The target is the phage head-tail adaptor from Mahella australiensis.

Target sequence: MYWVVKAMDAIDAMIAATNNLIAENPSKISIHRTEYIEDENGGRKKVEITLPPFSGRLVPSAAKPQMVRDEAGGLVRASWTLIAPPEADIRVGSDVEDTFIVNGQTFKVVGVIYRKWHDQAYAIHAEAEVML

Starting minibinder: MSKEKEEKEKEEQLIKIKKEMIEENYEDYKDDDGNTTSLEDFEYDFPSDPADREFLRQFEKVFAE

Modelled complex:
């Protein structure tokens, strides 16, 4: 009985917590999406769009601490996690490439994980790699 | 209803919600049989990902309000 009412309150609290977490160190994220769509002749057609912006938080990936060298020879962290609100439109797949820019650095989305509670998403954790 | 009883019930609910959230989102804490490795571990330094720890701190703060 009362867990049903508190479950609705809990998911709202989780969404609010995600937004608070992002607000502590936000970046304005505009996903640039490239899609490859098969045309009528079996060829591939490239379609590009830029999605409406959302507020996200980019943090170093805890799972992949690897460093890589940029074109200037400097070391940069290769793997990052973009924390996003659950309604954000972020995709990964063989026919889609989502990228975004933070502080002049381009990142490619390589994975998308939903944080969920009782089948409702309260956050997206998008795995991203720096594009050099 | 007393303020003390309400606070204890809310704390118990918070613990239950945290356990369910951990079990739903963190497959890495399950053993080969699909059981959660140890529920006691979530009370010390869990989650190990700093972003997840900060999320949990924010959730506890919001939920307690």
């Amino acid at each position: 009985m009362y867990w049903v009412v508190k479950a609705m309150d809990a998911i709202d609290a989780m969404i609010a917590a995600t937004n608070n977490l992002i607000a502590e160190n936000p970046s304005k994220i505009s996903i640039h999406r490239t899609e490859y769509i098969e045309d009528e002749n079996g060829g591939r057609k490239k379609v590009e769009i830029t999605l409406p912006p959302f507020s996200g938080r980019l943090v170093p990936s805890a799972a992949k601490p690897q460093m890589v060298r940029d074109e200037a020879g400097g070391l940069v962290r290769a793997s990052w996690t973009l924390i996003a609100p659950p309604e954000a439109d972020i995709r990964v797949g063989s026919d889609v490439e989502d990228t975004f820019i933070v502080n002049g650095q381009t990142f490619k989305v390589v994975g998308v994980i939903y944080r969920k509670w009782h089948d409702q998403a309260y956050a997206i954790h998008a795995e991203a790699e720096v594009m050099l | 209803m007393s303020k003390e009883k309400e606070e204890k019930e809310k704390e118990e609910q918070l613990i239950k919600i945290k356990k369910e959230m951990i079990e739903e989102n963190y497959e890495d804490y399950k053993d080969d049989d699909g059981n959660t490795t140890s529920l006691e571990d979530f009370e010390y330094d869990f989650p190990s990902d700093p972003a997840d720890r900060e999320f949990l701190r924010q959730f506890e703060k919001v939920f307690a309000e």

All structures and outcomes here are computed predictions about the interface, and none has been measured in an experiment.

Problem: The starting minibinder is the first working design. How do Q13S, E24D and E54R affect it?

Solution: The variant ranks worse and is dropped. Binder E24, in helix 1, lies against target K116 and W117 and hydrogen-bonds to the backbone of H118 and D119, whereas the shorter aspartate only grazes H118. Binder R54 still meets target L21 but brings a positive charge near target R57, and position 13 makes no lasting contact. The whole binder also shifts, so no single edit can be blamed.

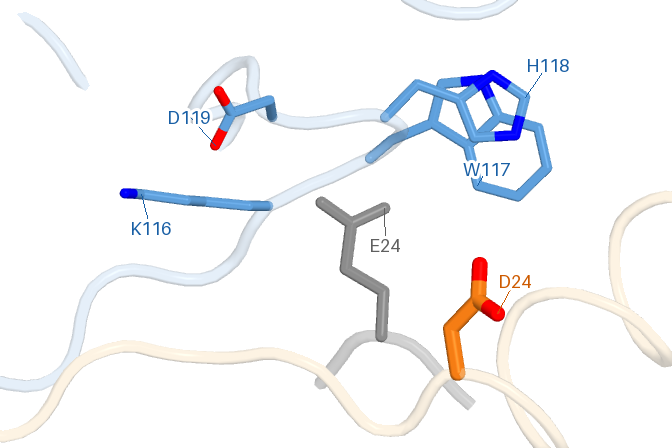
E24D beside target K116, W117, H118 and D119, with the old side chain gray, the new one orange and target residues blue. The close-ups each come from a single predicted structure, whose polar contacts are dashed; only those that persist from model to model count as bonds in the text.

Problem: What happens with Y26Q and F59W?

Solution: The pair is predicted to be very damaging. In the working design, Y26 rests on target R115, and F59, in helix 3, covers target A13 and M14. The variant cannot be placed reliably, so its contacts are unknown. Tryptophan may fit poorly against the target helix, or glutamine may be a poor substitute for a ring beside arginine.

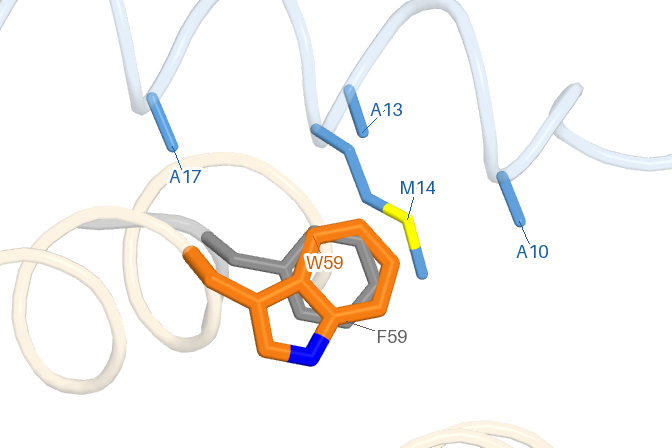
F59W with target A10, A13, M14 and A17.

Problem: How does the design fare with I17E and F59L?

Solution: It comes out far behind in the prediction, with no dependable binding position. Binder I17 normally touches target A10 and W117, nonpolar company that probably suits a charged glutamate badly. Leucine at binder position 59 stays hydrophobic but lacks the broad ring that covered target A13 and M14. Either edit could be responsible.

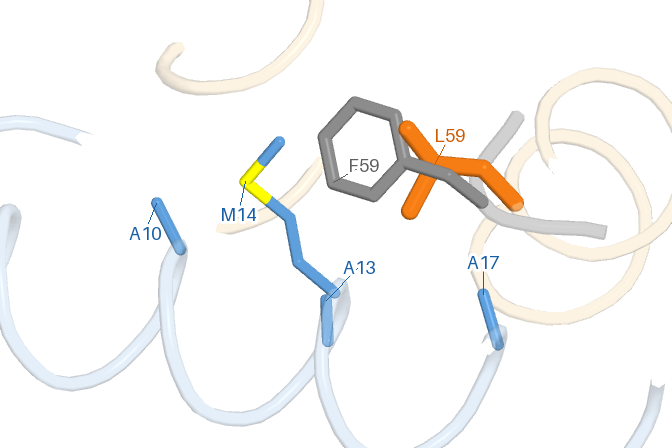
F59L with target A10, A13, M14 and A17.

Problem: What is the effect of I17V with F63T?

Solution: The predicted effect is negative. One carbon smaller than isoleucine, binder V17 keeps target W117 but loses A10. Binder F63 has no stable partner, and T63 merely brushes target A13. Reduced hydrophobic coverage may explain the result, despite new packing elsewhere on target I83 and L21.

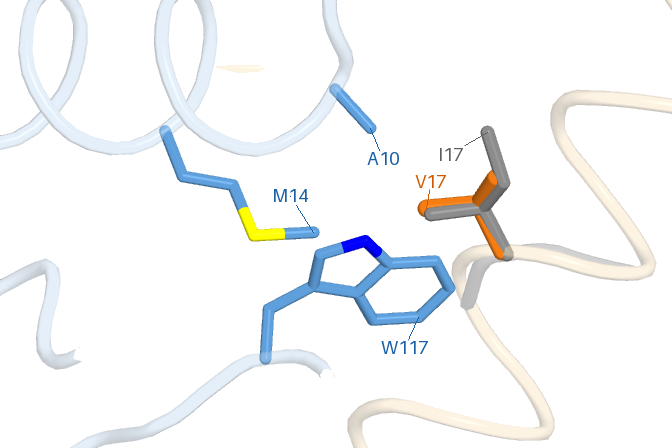
I17V near target A10, M14 and W117.

Problem: Where do E24K, A51P and E54D leave the design?

Solution: They are predicted to be tolerated, ranking about level, and are not adopted. Binder K24 gives up the glutamate's contacts with target K116 through D119. Binder P51 stays at the fringe of the interface, while D54 keeps target L21. Two like-charge pairings disappear, with target D119 and target E24, and that relief may offset the lost hydrogen bonds.

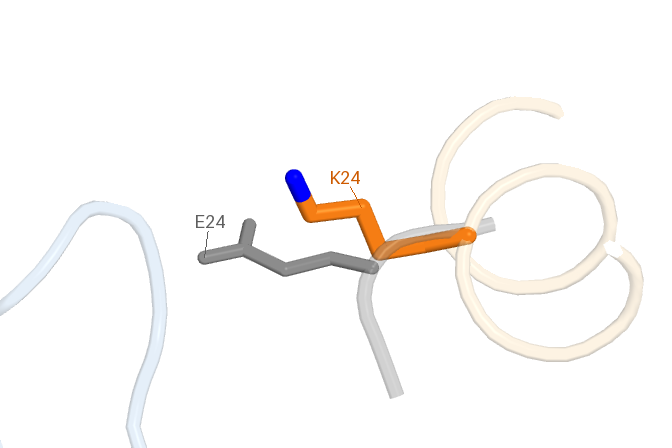
E24K, with the old binder laid onto the new pose and no target residue near enough to draw.

Problem: What follows from M21N and N25D?

Solution: The variant ranks far worse, and no trustworthy complex emerges. Binder M21 ordinarily sits against target M14 and Y122, while binder N25 hydrogen-bonds to target Y122 and the K116 backbone. Asparagine at 21 is shorter and more polar, and aspartate at 25 lacks the amide's hydrogen-bond donor. Either change could plausibly loosen helix 1.

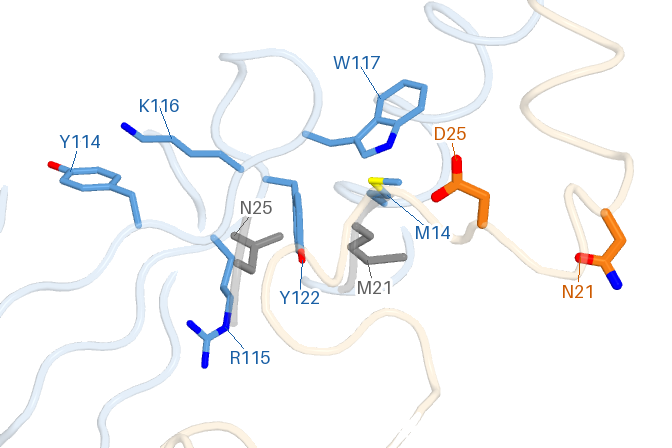
M21N and N25D laid onto the earlier design's pose, near target M14, R115, K116 and Y122.

Problem: How do E54Y, Q58K and F59I perform together?

Solution: Their predicted effect is strongly negative, leaving the binder's placement uncertain. All three alter the contact face of helix 3, where E54 meets target L21, Q58 hydrogen-bonds to target E24, and F59 covers target A13 and M14. Every replacement of F59 has accompanied a large drop, suggesting that phenylalanine's shape matters, though none was made alone.

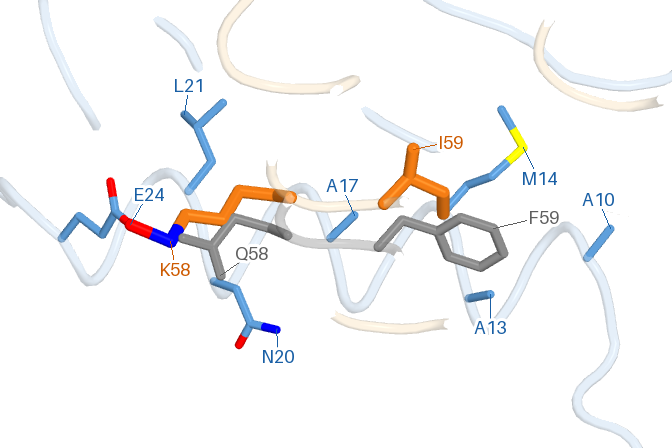
Q58K and F59I facing target A13, M14, A17, N20 and E24.

Problem: What do E6I and Q13L do to the ranking?

Solution: The pair ranks better and enters the working design. Neither original residue holds a contact, nor does I6 here, but binder L13 settles against target W3 and A7. Leucine plausibly suits this nonpolar patch better than glutamine. The binder also repositions: its D28 gains a salt bridge to target K116 and its Y29 reaches target Q66 and I113, while a few other contacts lapse.

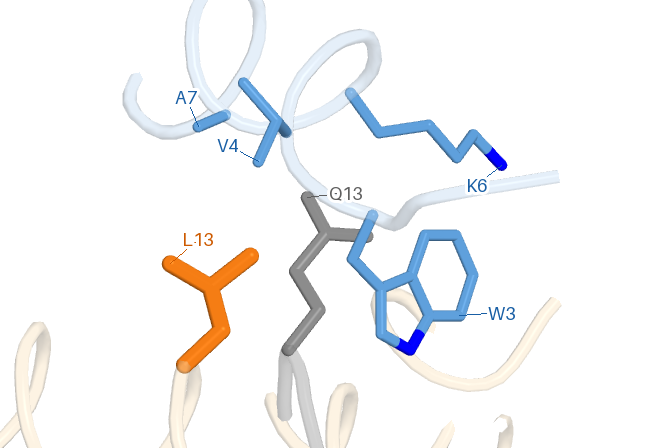
Q13L beside target W3, V4, K6 and A7.

Problem: How does this working design respond to A51G and F55W?

Solution: The variant comes out behind in the prediction. Binder W55 retains the phenylalanine's partners, target M14, A17, L21 and Y122, and adds hydrogen bonds to T18 and the M14 backbone. Binder G51, however, nearly loses target I83. Glycine may weaken helix 3, or the larger ring may be awkward to accommodate; extra contacts do not guarantee a better design.

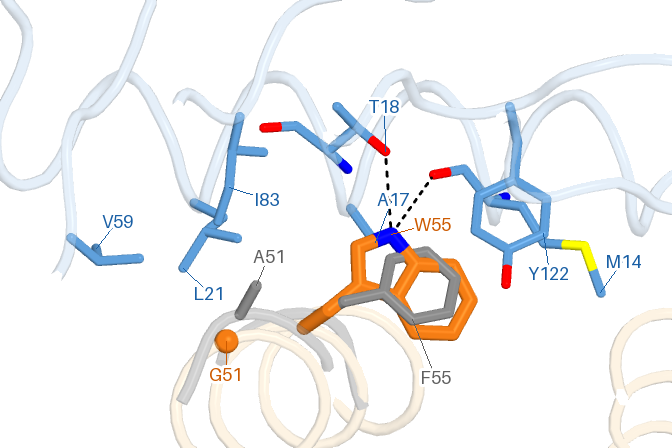
F55W and A51G among target M14, T18, L21, I83 and Y122.

Problem: What comes of Q58H and V62I?

Solution: They are predicted to be advantageous, and both are carried forward. Binder H58 keeps a hydrogen bond to target E24 and now also lies against it, although the hydrogen bond to target N20 goes. Binder I62 spreads from target A13 onto A16 and A17. Those small alanines probably leave room for a larger hydrophobic side chain, but the credit cannot be divided between the edits.

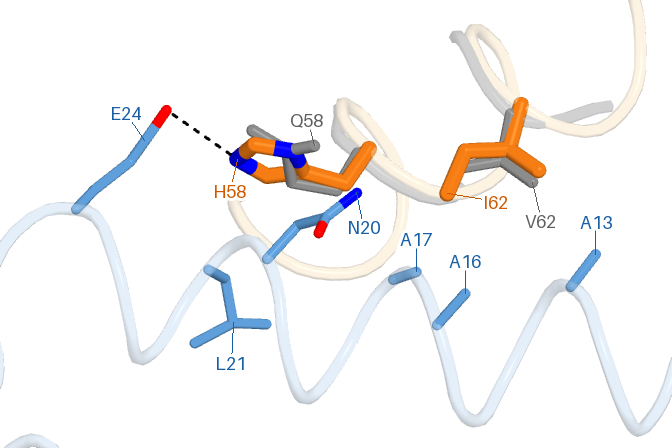
Q58H and V62I along target A13, A16, A17, N20 and E24.

Problem: How does a variant with K18F and F63Y compare?

Solution: It comes out ahead in the prediction and becomes the working design. Binder Y63 engages target K6, A10 and A13, where phenylalanine had no lasting hold. A ring with a polar tip may suit this border between alanines and a lysine. Binder position 18 has no steady partner before or after, though an indirect contribution is possible.

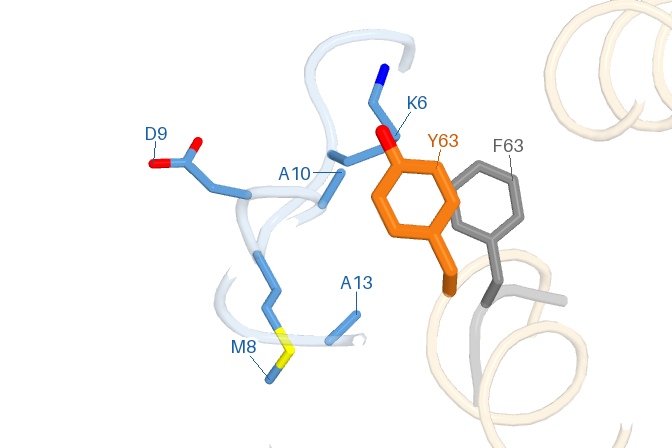
F63Y near target K6, A10 and A13.

Problem: What is the result of E54G and H58R?

Solution: The design ranks far worse and has no reliable bound arrangement. Glycine removes a negative charge near target E24, but it also tends to destabilize helices. Arginine could in principle pair with that glutamate, yet may not reproduce the compact fit of binder H58 against target A17, N20, L21 and E24.

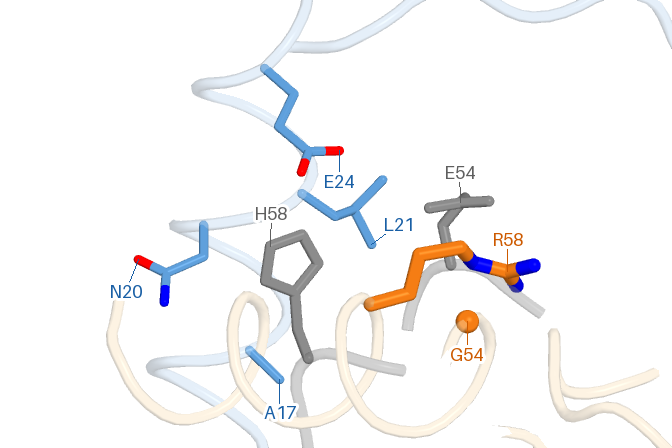
H58R and E54G laid onto the earlier design's pose, by target A17, N20, L21 and E24.

Problem: What happens when E7K and R57E reverse two charges?

Solution: The combination is predicted to be highly damaging. Binder R57 forms a salt bridge with target E24, which E57 cannot make, while binder position 7 stays out of contact. In helix 1, the binder's own E24 loses its hold on target K116 and the D119 backbone. A new bridge from binder E54 to target R57 apparently does not compensate, but which loss matters is unclear.

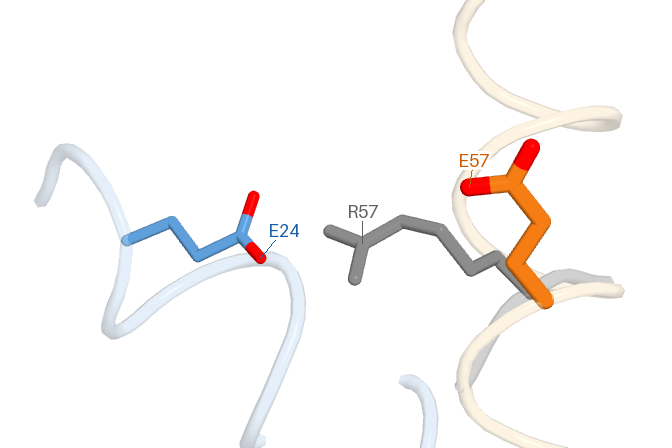
R57E opposite target E24.

Problem: How do A51V, D52E and F55Y turn out?

Solution: They fall far behind in the prediction, without a convincing docked structure. In the working design, A51 touches target I83, D52 forms a salt bridge with target R115, and F55 nestles among target M14, A17 and Y122. Each edit is conservative but enlarges the side chain, so crowding is a reasonable guess.

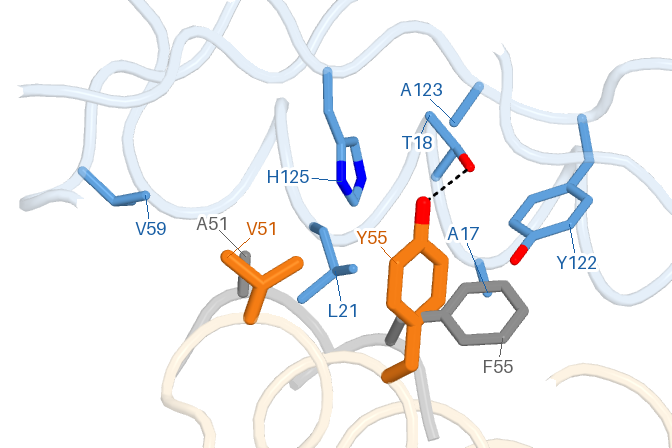
F55Y and A51V near target A17, T18, L21, V59 and Y122.

Problem: What do L14V and K19E bring?

Solution: The predicted effect is large and negative. Neither binder position has a steady target contact in either design, and the only loss is between binder Y29 and target I113. The contacts do not explain a drop of this size.

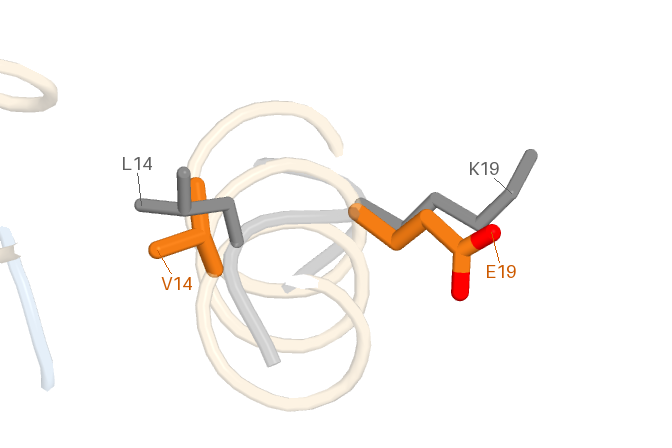
L14V and K19E, with no target residue near enough to draw.

Problem: Where does a variant carrying M1P, R53Q and A64L rank?

Solution: It ranks better, and all three edits join the working design. Binder L64 reaches target W3, which alanine did not, while binder positions 1 and 53 remain without stable partners. Binder F59 also picks up target A10. Added hydrophobic packing may account for the gain, which comes even though binder A51 leaves target I83 and binder R57 loses its bridge to target E24. That bridge therefore seems dispensable.

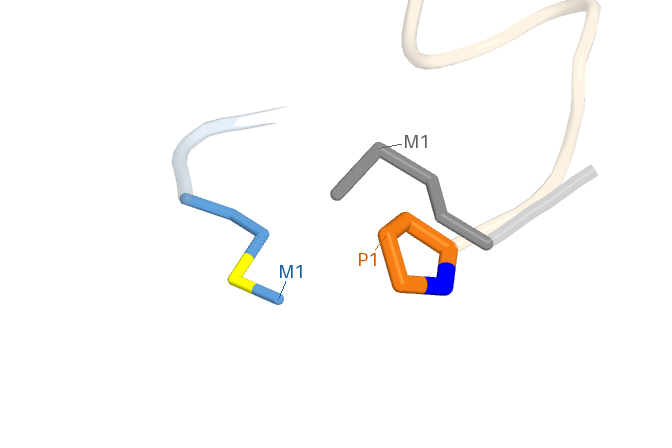
M1P in the binder, shown with target M1.

Problem: What is the outcome of K10R, E20D and F46L?

Solution: The set is predicted to be severely damaging. Binder R10 loses the lysine's contact with target W3. The shorter binder D20 still touches target W117 but no longer hydrogen-bonds to H118, and binder L46 loses a faint contact with target R115. Binder E24 also slips from target K116 and D119. Charges are unchanged, so reach and shape probably matter.

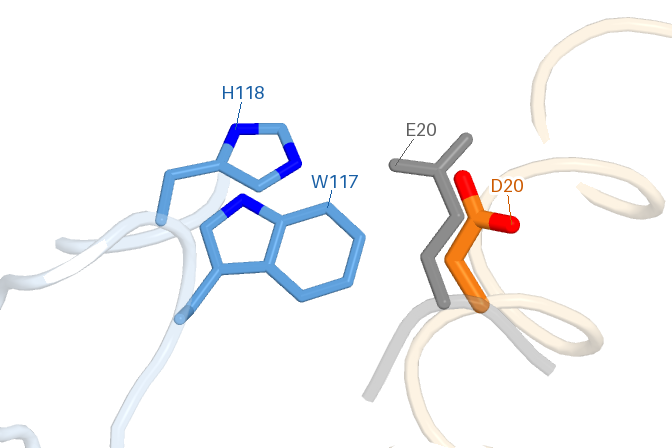
E20D beside target W117 and H118.

Problem: How do F42D and F55L affect the design?

Solution: It ranks far worse, so the working design stands. Binder L55 keeps target M14 and A17 but trades Y122 for T18. In helix 2, D42 loses the phenylalanine's glancing contacts with target K64 and R115, and its charge might disturb the binder's fold. Helix 1 also gives up contacts with target W117, H118 and Y122, suggesting a disruption that spreads beyond the edited sites.

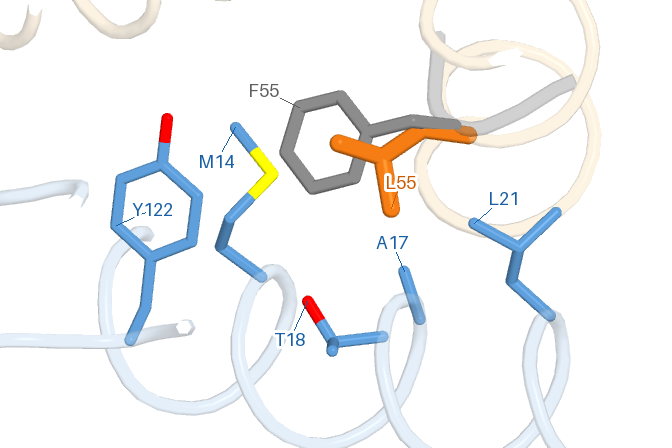
F55L among target M14, A17, T18, L21 and Y122.

The best design overall carries M1P, E6I, Q13L, K18F, R53Q, Q58H, V62I, F63Y and A64L. It ranks far better than the start, and its interface is predicted with confidence.

Final sequence: PSKEKIEKEKEELLIKIFKEMIEENYEDYKDDDGNTTSLEDFEYDFPSDPADQEFLRHFEKIYLE

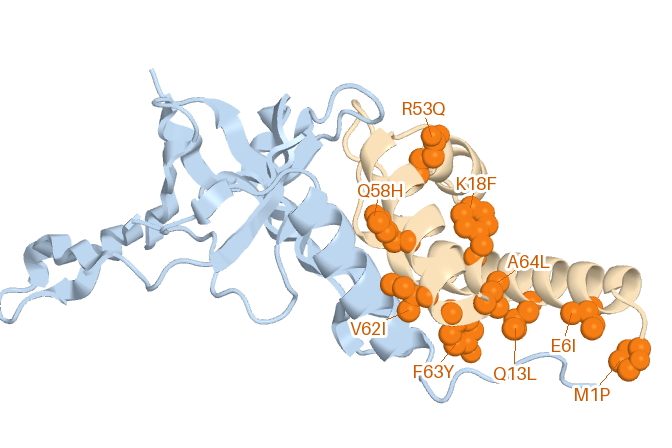
The whole final complex, with the target pale blue, the binder pale orange and side chains that differ from the start as orange spheres.

Against this target, the predictions favor a hydrophobic face on binder helix 3 covering the target helix from A10 to L21. That means phenylalanine at binder positions 55 and 59, isoleucine at 62, tyrosine at 63, and a compact hydrogen-bonding residue such as histidine at 58, facing target E24. They also favor nonpolar contact with target W3, supplied in the final model by binder I6, K10 and L64.

Along target R115 to D119 and nearby Y122, the favored binder keeps hydrophobic I17 and M21 and hydrogen-bonding E20 and N25. Its aspartates at 28, 32 and 52 pair with target K116, R77 and R115, respectively. Binder E24 also contacts this region but appears replaceable in some combinations.

The predictions argue against polar residues at binder positions 17 and 21, glycine in helix 3, and replacing F55 or F59, even with another aromatic residue. Conservative swaps and edits away from the interface should not be assumed harmless. Because every trial combines edits, these preferences for individual positions remain inferences.